Substitutions in a minibinder against mitomycin resistance protein

The target is a bacterial mitomycin resistance protein: MTHRDIAQFADIPNVGPATIKDLRTIGIHSPKDLIGQDPYQLYVRLCQLTNSRHDPCTLDIFMAAVSYMDGGPAQKWWEFSAERKRLLS

The starting minibinder is: MERYIRKLERLLRELKEGEPSGKRRIVREIVREARRAAREHRLKLSPPDEELVYKYIDLMKDLIENYPFSARISEHISMMLEEIIEIFKEAAQ

The predicted pose of the binder on its target:
Amino acid sequence: MTHRDIAQFADIPNVGPATIKDLRTIGIHSPKDLIGQDPYQLYVRLCQLTNSRHDPCTLDIFMAAVSYMDGGPAQKWWEFSAERKRLLS
Amino acid sequence: MERYIRKLERLLRELKEGEPSGKRRIVREIVREARRAAREHRLKLSPPDEELVYKYIDLMKDLIENYPFSARISEHISMMLEEIIEIFKEAAQ
């Protein structure tokens, strides 16, 4: 079974109820909508729509969720903090 | 170690179940207890696990000091605390 067949957000590692609400706010309505997304742009969109600068865990969790739906292994969201820091440096 | 795990599990439940008043205080207690557990049982922790525990403790502090408390922050802290508890459980075996 490929990750592309996941139908429920709750089946994506690291994705909980608050993250699901955030994803829906930015127009991501099902797991398949994450495929091919740029997690940094998702984070920017969330910040813009909420008029808030969100904590870096939000971006790391988006990175993990997109990676997983794109076929990557299940990883903990904290494993993405180094990549996030390189992107923002 | 097991008394710290029981207390942290109780604090995790309080963080997940409660409505907002007092949640910053719950997180401060989580930070304090996790730091004490890591310090007291340091020799049971591998260097990577010790590093991760202190990284999460510092991040929890940063989140409650520098961002408005929200369901999002509570969820992120709950996820980190679950990881800390798993690390401590493995160390206690």

All structures and binding effects here are computed predictions, so experiments could show something different.

Following M79I, the binder is predicted to bind more weakly than the starting design, which remains the running best. M79, on the binder's fourth helix, lies against the target's N14, I61 and W77, whereas isoleucine reaches only N14. The shorter, branched side chain seems to fit less well, and new contacts from the binder's Y67 and E75 do not compensate.

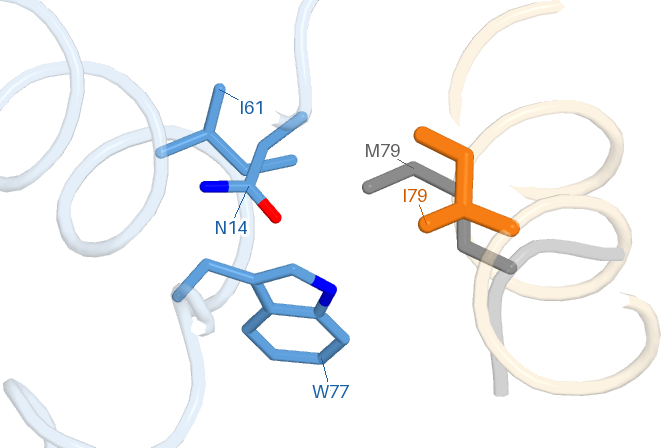
M79I is shown with the old side chain gray, the new one orange, and target residues N14, I61 and W77 blue. These views use one predicted model apiece and draw its polar contacts as dashes; only those that persist from model to model count as bonds in the text.

With E83K, the binder is expected to bind far less avidly. E83, further along the same helix, only grazes the target's K76, and the mutant cannot be placed reliably on the target. Reversing the charge beside a lysine plausibly turns attraction into repulsion.

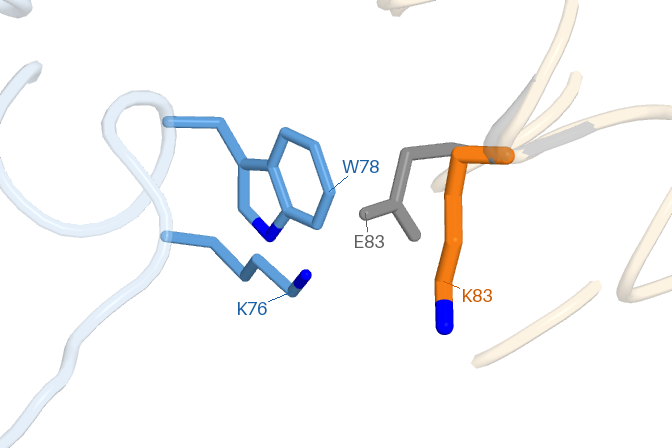
E83K is shown with target residues K76 and W78.

The E83W mutant's predicted affinity sinks far below the running best. How it would sit on the target is uncertain. Tryptophan brings no positive charge toward the target's K76, so repulsion cannot explain both losses at this position. Removing the acid or adding bulk may be harmful in itself.

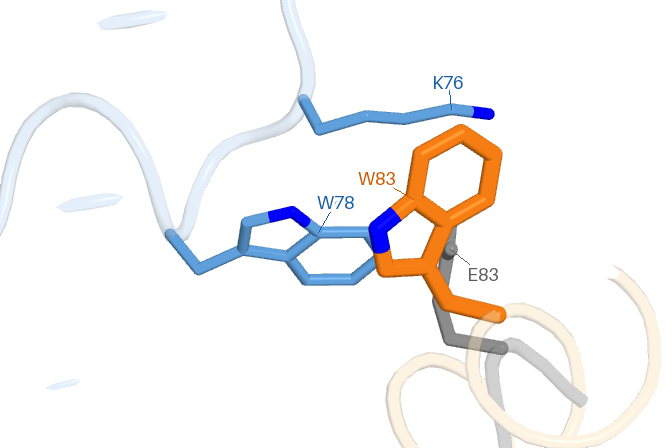
E83W appears beside the target's K76 and W78.

Following H76K, the binder is predicted to bind much more strongly, and this mutant becomes the running best. On the fourth helix, histidine hydrogen bonds to the target's D55 and touches C57, T58 and I61. Lysine keeps those neighbors, forms a salt bridge with D55, hydrogen bonds to T58 and reaches the target's W77. Its charged tip and flexible hydrocarbon stem appear to suit this partly acidic, partly nonpolar site. The gain comes although the binder's R72 loses a hydrogen bond to target H54, and the binder's M79 loses contact with target W77.

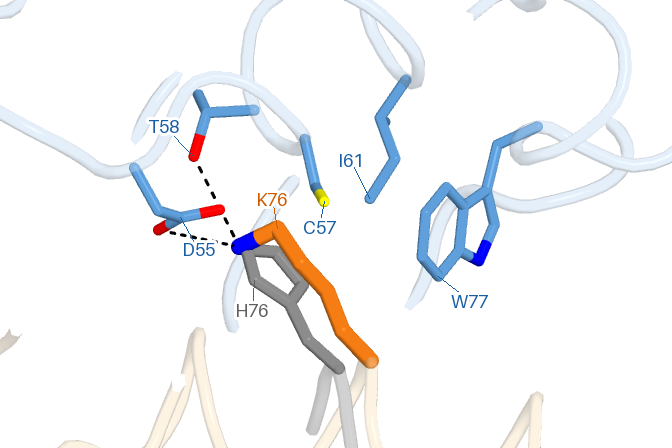
H76K is shown among target residues D55, C57, T58, I61 and W77.

With I73Y, the modelled binder binds far less avidly. I73, on the fourth helix, rests against the target's D55, while the mutant has no dependable bound arrangement. There may be too little room for an aromatic ring beside the aspartate that pairs with the binder's K76.

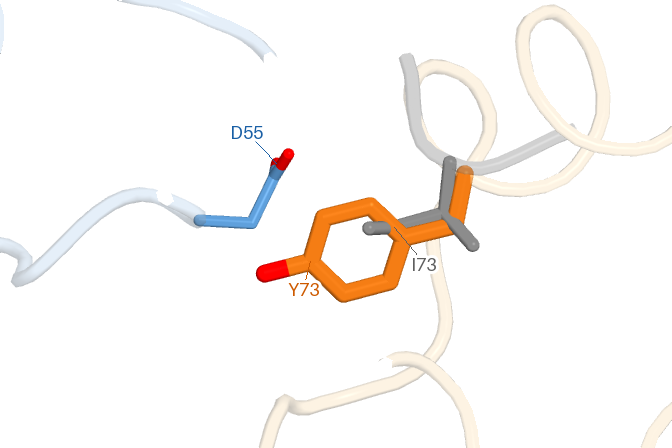
I73Y is shown with the target's D55.

The E75L mutant's computed affinity falls far below the running best. From the fourth helix, E75 lies against the target's G16 and A18 and hydrogen bonds to the backbone of A18 and T19, as well as to the T19 side chain. These residues sit around the start of a target helix, where exposed backbone amides generally welcome a negative charge. The mutant's placement is unreliable, probably because a leucine side chain can accept none of those hydrogen bonds.

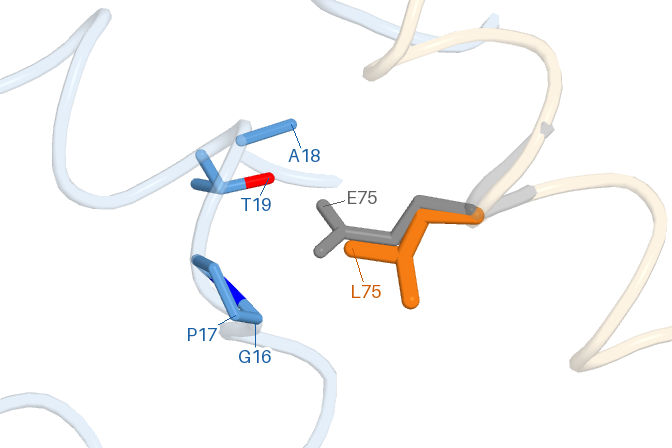
E75L is laid onto the earlier design's pose, with target residues G16, P17, A18 and T19.

Following F69I, the binder is expected to bind more weakly. This position lies in a binder loop, and neither side chain touches the target consistently, so the contacts do not explain the loss.

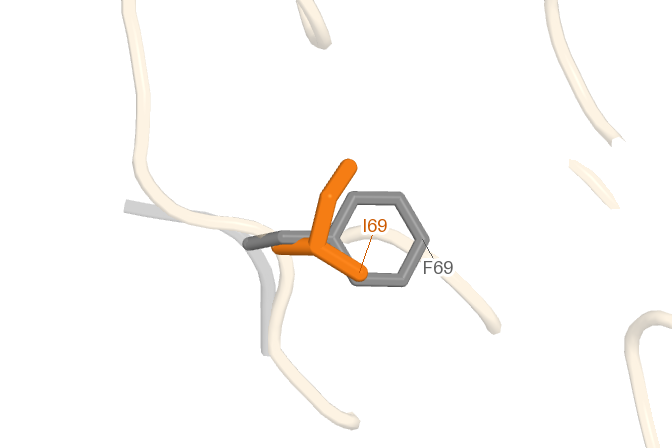
F69I is shown with no target residue close enough to draw.

With K76T in the binder, predicted binding is much weaker. Threonine still touches the target's C57 and W77 but gives up the D55 salt bridge, the T58 hydrogen bond and the contact with I61. Being short and uncharged, it probably cannot span the site. The binder's R72 also comes away from target H54, and new contacts from the binder's L63, Y67 and R72 do not make up the difference.

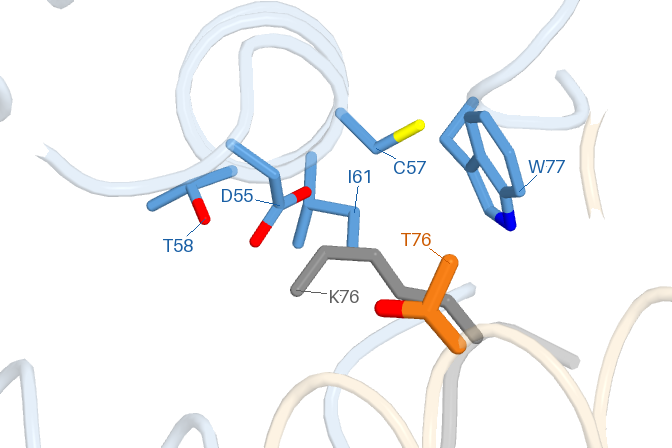
Binder substitution K76T appears among target residues D55, C57, T58, I61 and W77.

The E75D mutant's modelled affinity drops far below the running best. Aspartate keeps the negative charge, but of glutamate's contacts it retains only the hydrogen bond to the backbone of target A18. The binder's Y67 also loses touch with target H54. Charge alone is apparently not enough here, as a side chain one carbon shorter seems unable to reach the full set of partners.

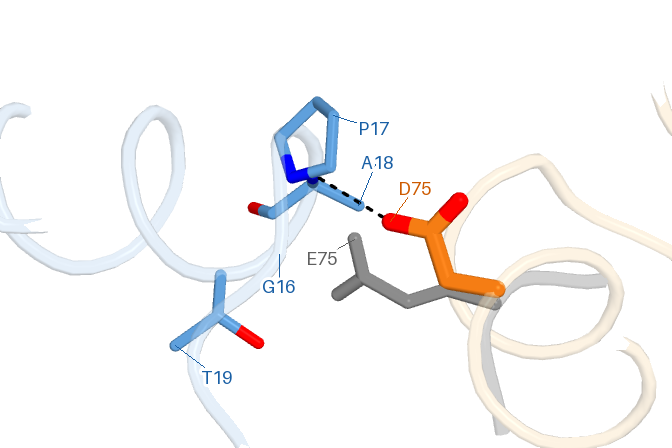
E75D is shown with the target's G16, P17, A18 and T19.

Following E75R, the binder is predicted to bind far more weakly, and no trustworthy complex emerges. Arginine is long, but it is positive and donates hydrogen bonds, whereas the target's A18 and T19 appear to need an acceptor. Taken with leucine and aspartate, this suggests that the site requires both the chemistry and the length of glutamate.

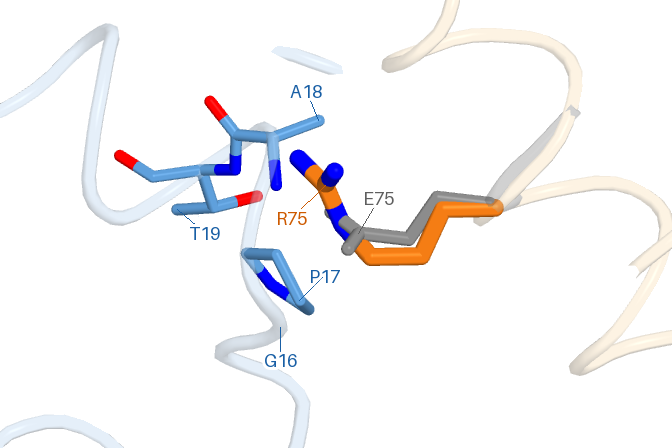
E75R is overlaid on the earlier design's pose beside target residues G16, P17, A18 and T19.

With Y67E, A71Q, E75M and E83A together, the binder is expected to bind far less avidly. In the running best, the loop residue Y67 lies against target H54 and D55, A71 on the fourth helix brushes target A18, E75 bonds to target A18 and T19, and E83 now rests on target W78. The mutant's position is too uncertain for its contacts to be read. Losing E75 is a reasonable suspect given the single substitutions there, but the four effects cannot be separated.

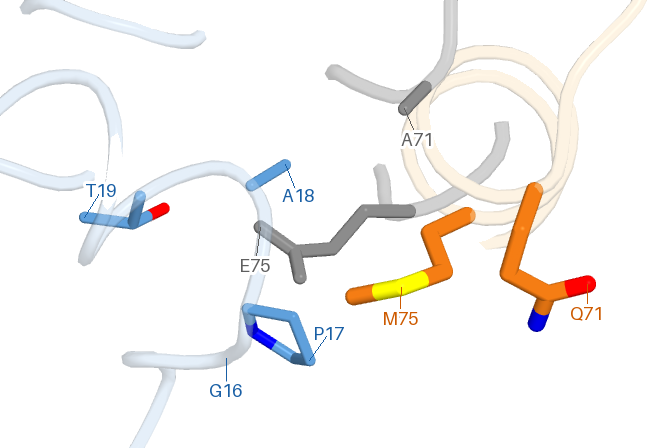
E75M and A71Q are shown with target residues G16, P17, A18 and T19.

The E83D mutant's predicted affinity stays about level with the running best, and the substitution is not carried forward. Aspartate rests against the target's W78 as glutamate does. The shortening that is so costly at binder position 75 is tolerated here, which suggests that position 83 depends more on negative charge than on exact reach.

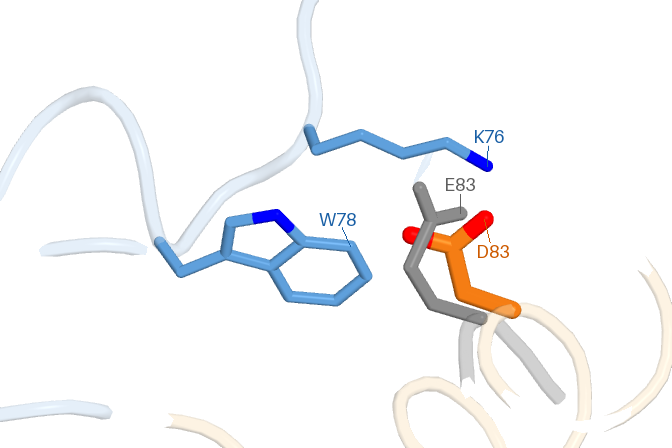
E83D appears with the target's K76 and W78.

Following K76F in the binder, computed binding is far weaker, and the mutant finds no convincing position on the target. Phenylalanine offers nonpolar surface to the target's C57, I61 and W77, but it cannot replace lysine's salt bridge to D55 or its hydrogen bond to T58. As with threonine, the missing charged tip is a likely cause, and the rigid ring may also crowd the site.

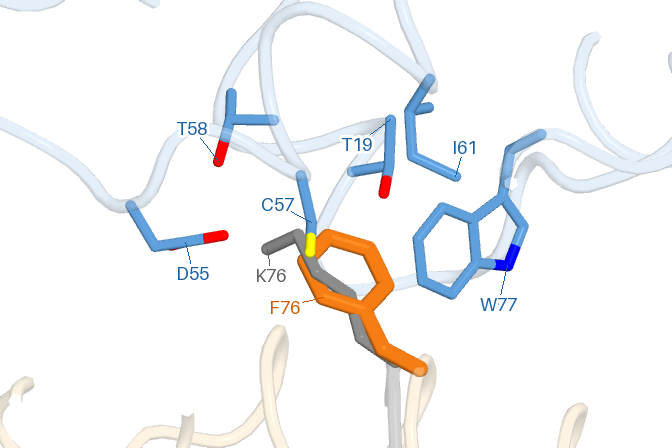
Binder substitution K76F is shown among target residues T19, D55, C57, T58, I61 and W77.

With A34M, the binder is predicted to bind much as before, and the running best keeps its alanine. The position is on the second helix, where neither residue makes lasting contact with the target. Some contacts shift elsewhere, such as the binder's L59 moving from target C57 to W78, with no clear net effect.

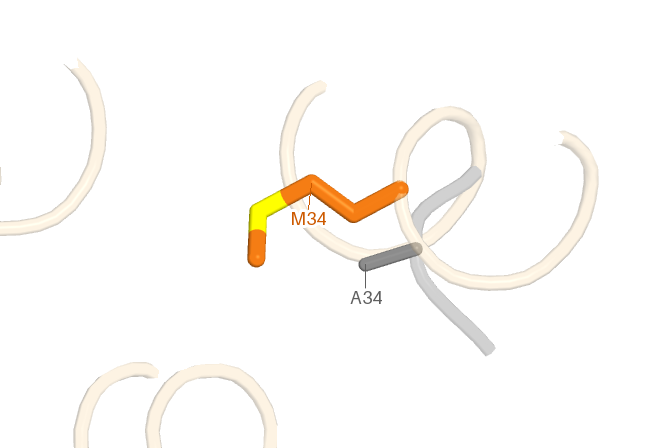
A34M is shown without target residues, as none is near enough to draw.

The E83F mutant's expected affinity sinks below the running best. Phenylalanine touches the target's W78 just as glutamate does, so the contacts alone do not account for the drop. Still, lysine, tryptophan and phenylalanine all lose ground here while aspartate holds level, which fits a preference for an acid near the target's K76.

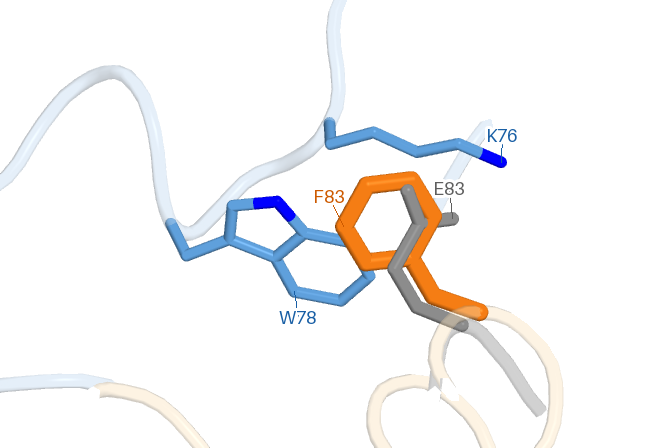
E83F is shown beside target residues K76 and W78.

Following L63R, N66Y, Y67D and K76F together, the binder is predicted to bind far more weakly. Beforehand, its L63 on the third helix, Y67 in the loop and K76 all touch the target's D55, while N66, also on the third helix, has no regular partner. Afterward, the complex cannot be modelled with any certainty. K76F causes a large loss by itself, so this mutant says little about the other three substitutions.

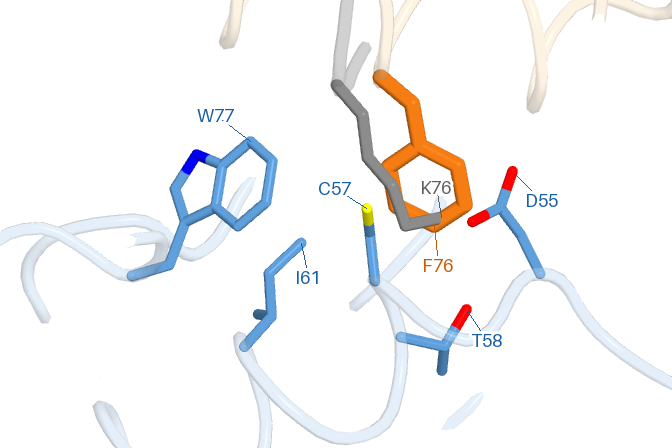
The combined mutant's K76F is shown with target residues D55, C57, T58, I61 and W77.

With K44S, K55Q, A71D and M79Q together, the binder is expected to bind more avidly, and all four pass into the running best. Binder positions 44 and 55, on the second and third helices, have no consistent target contact just before or after the change. A71 skims the target's A18, and D71 skims both A18 and K21. M79, which by now touches only target N14, gives way to a glutamine that hydrogen bonds to the N14 backbone and to target W77. The binder's E75 also gains a bond to the backbone of target G16. The glutamine amide offers a plausible explanation, and an acid near K21 could help, but none of the four is tested alone.

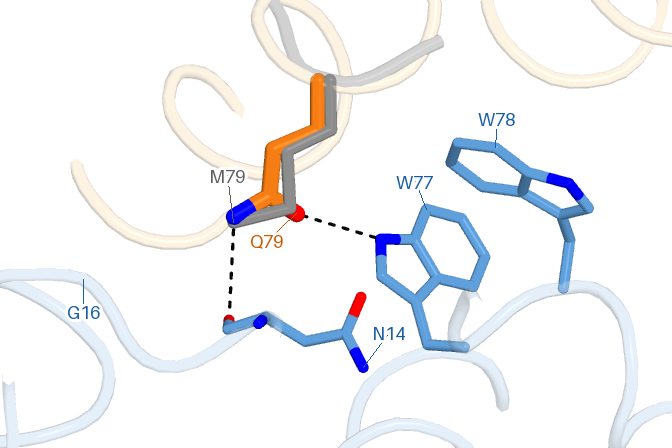
M79Q is shown with target residues N14, G16, W77 and W78.

The Y56L mutant's predicted affinity rises above the running best, and the substitution is kept. On the third helix, tyrosine both touches and hydrogen bonds to the target's W78, while leucine keeps only the nonpolar contact. Meanwhile, the binder's E83 gains a salt bridge with the target's K76. The smaller side chain may let this part of the interface settle more favorably, outweighing the lost hydrogen bond.

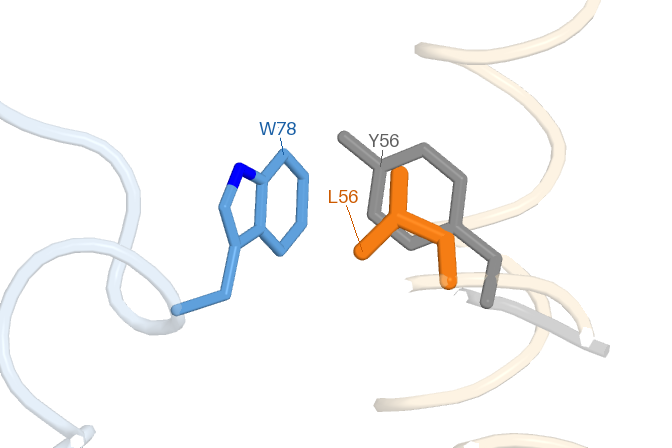
Y56L is shown against the target's W78.

The best design overall carries K44S, K55Q, Y56L, A71D, H76K and M79Q. It is predicted to bind far more strongly than the starting design, and its interface is modelled with confidence.

Its sequence is: MERYIRKLERLLRELKEGEPSGKRRIVREIVREARRAAREHRLSLSPPDEELVYQLIDLMKDLIENYPFSDRISEKISQMLEEIIEIFKEAAQ

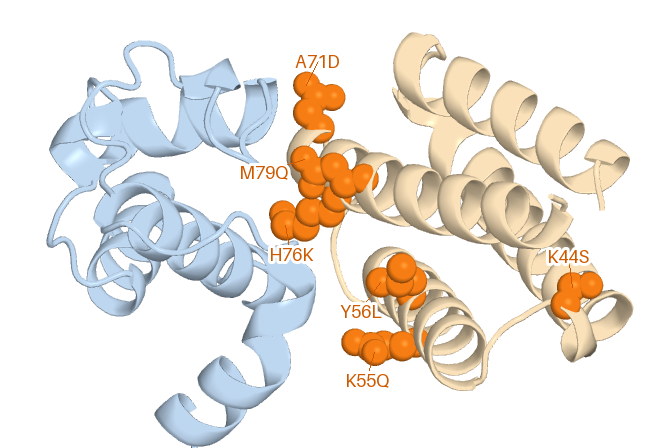
The whole final complex is shown with the target pale blue, the binder pale orange, and side chains that differ from the start as orange spheres.

Against this target, the predictions favor a binder anchored by two charged residues on its fourth helix. Position 76 does best with lysine, whose tip pairs with the target's D55 and T58 while the side chain lies along C57, I61 and W77. Position 75 calls for glutamate, long enough to accept hydrogen bonds from the target's G16, A18 and T19. Around them, the favored design has arginine at 72 paired with target D22, an acid at 83 near target K76 and W78, and glutamine at 79 bonded to target N14 and W77, though that glutamine's own contribution is unproven. Largely nonpolar side chains complete the interface: the binder's L56, L59 and M80 cover the target's C57, W77 and W78, and the binder's L63 and Y67 cover the target stretch from H54 to P56.

The predictions disfavor shortening the binder's E75 or removing its negative charge, putting a short or aromatic residue at 76, and placing a positive or aromatic residue at 83. They also argue against tyrosine at 73 and isoleucine at 69 or 79, and they prefer leucine to tyrosine at 56.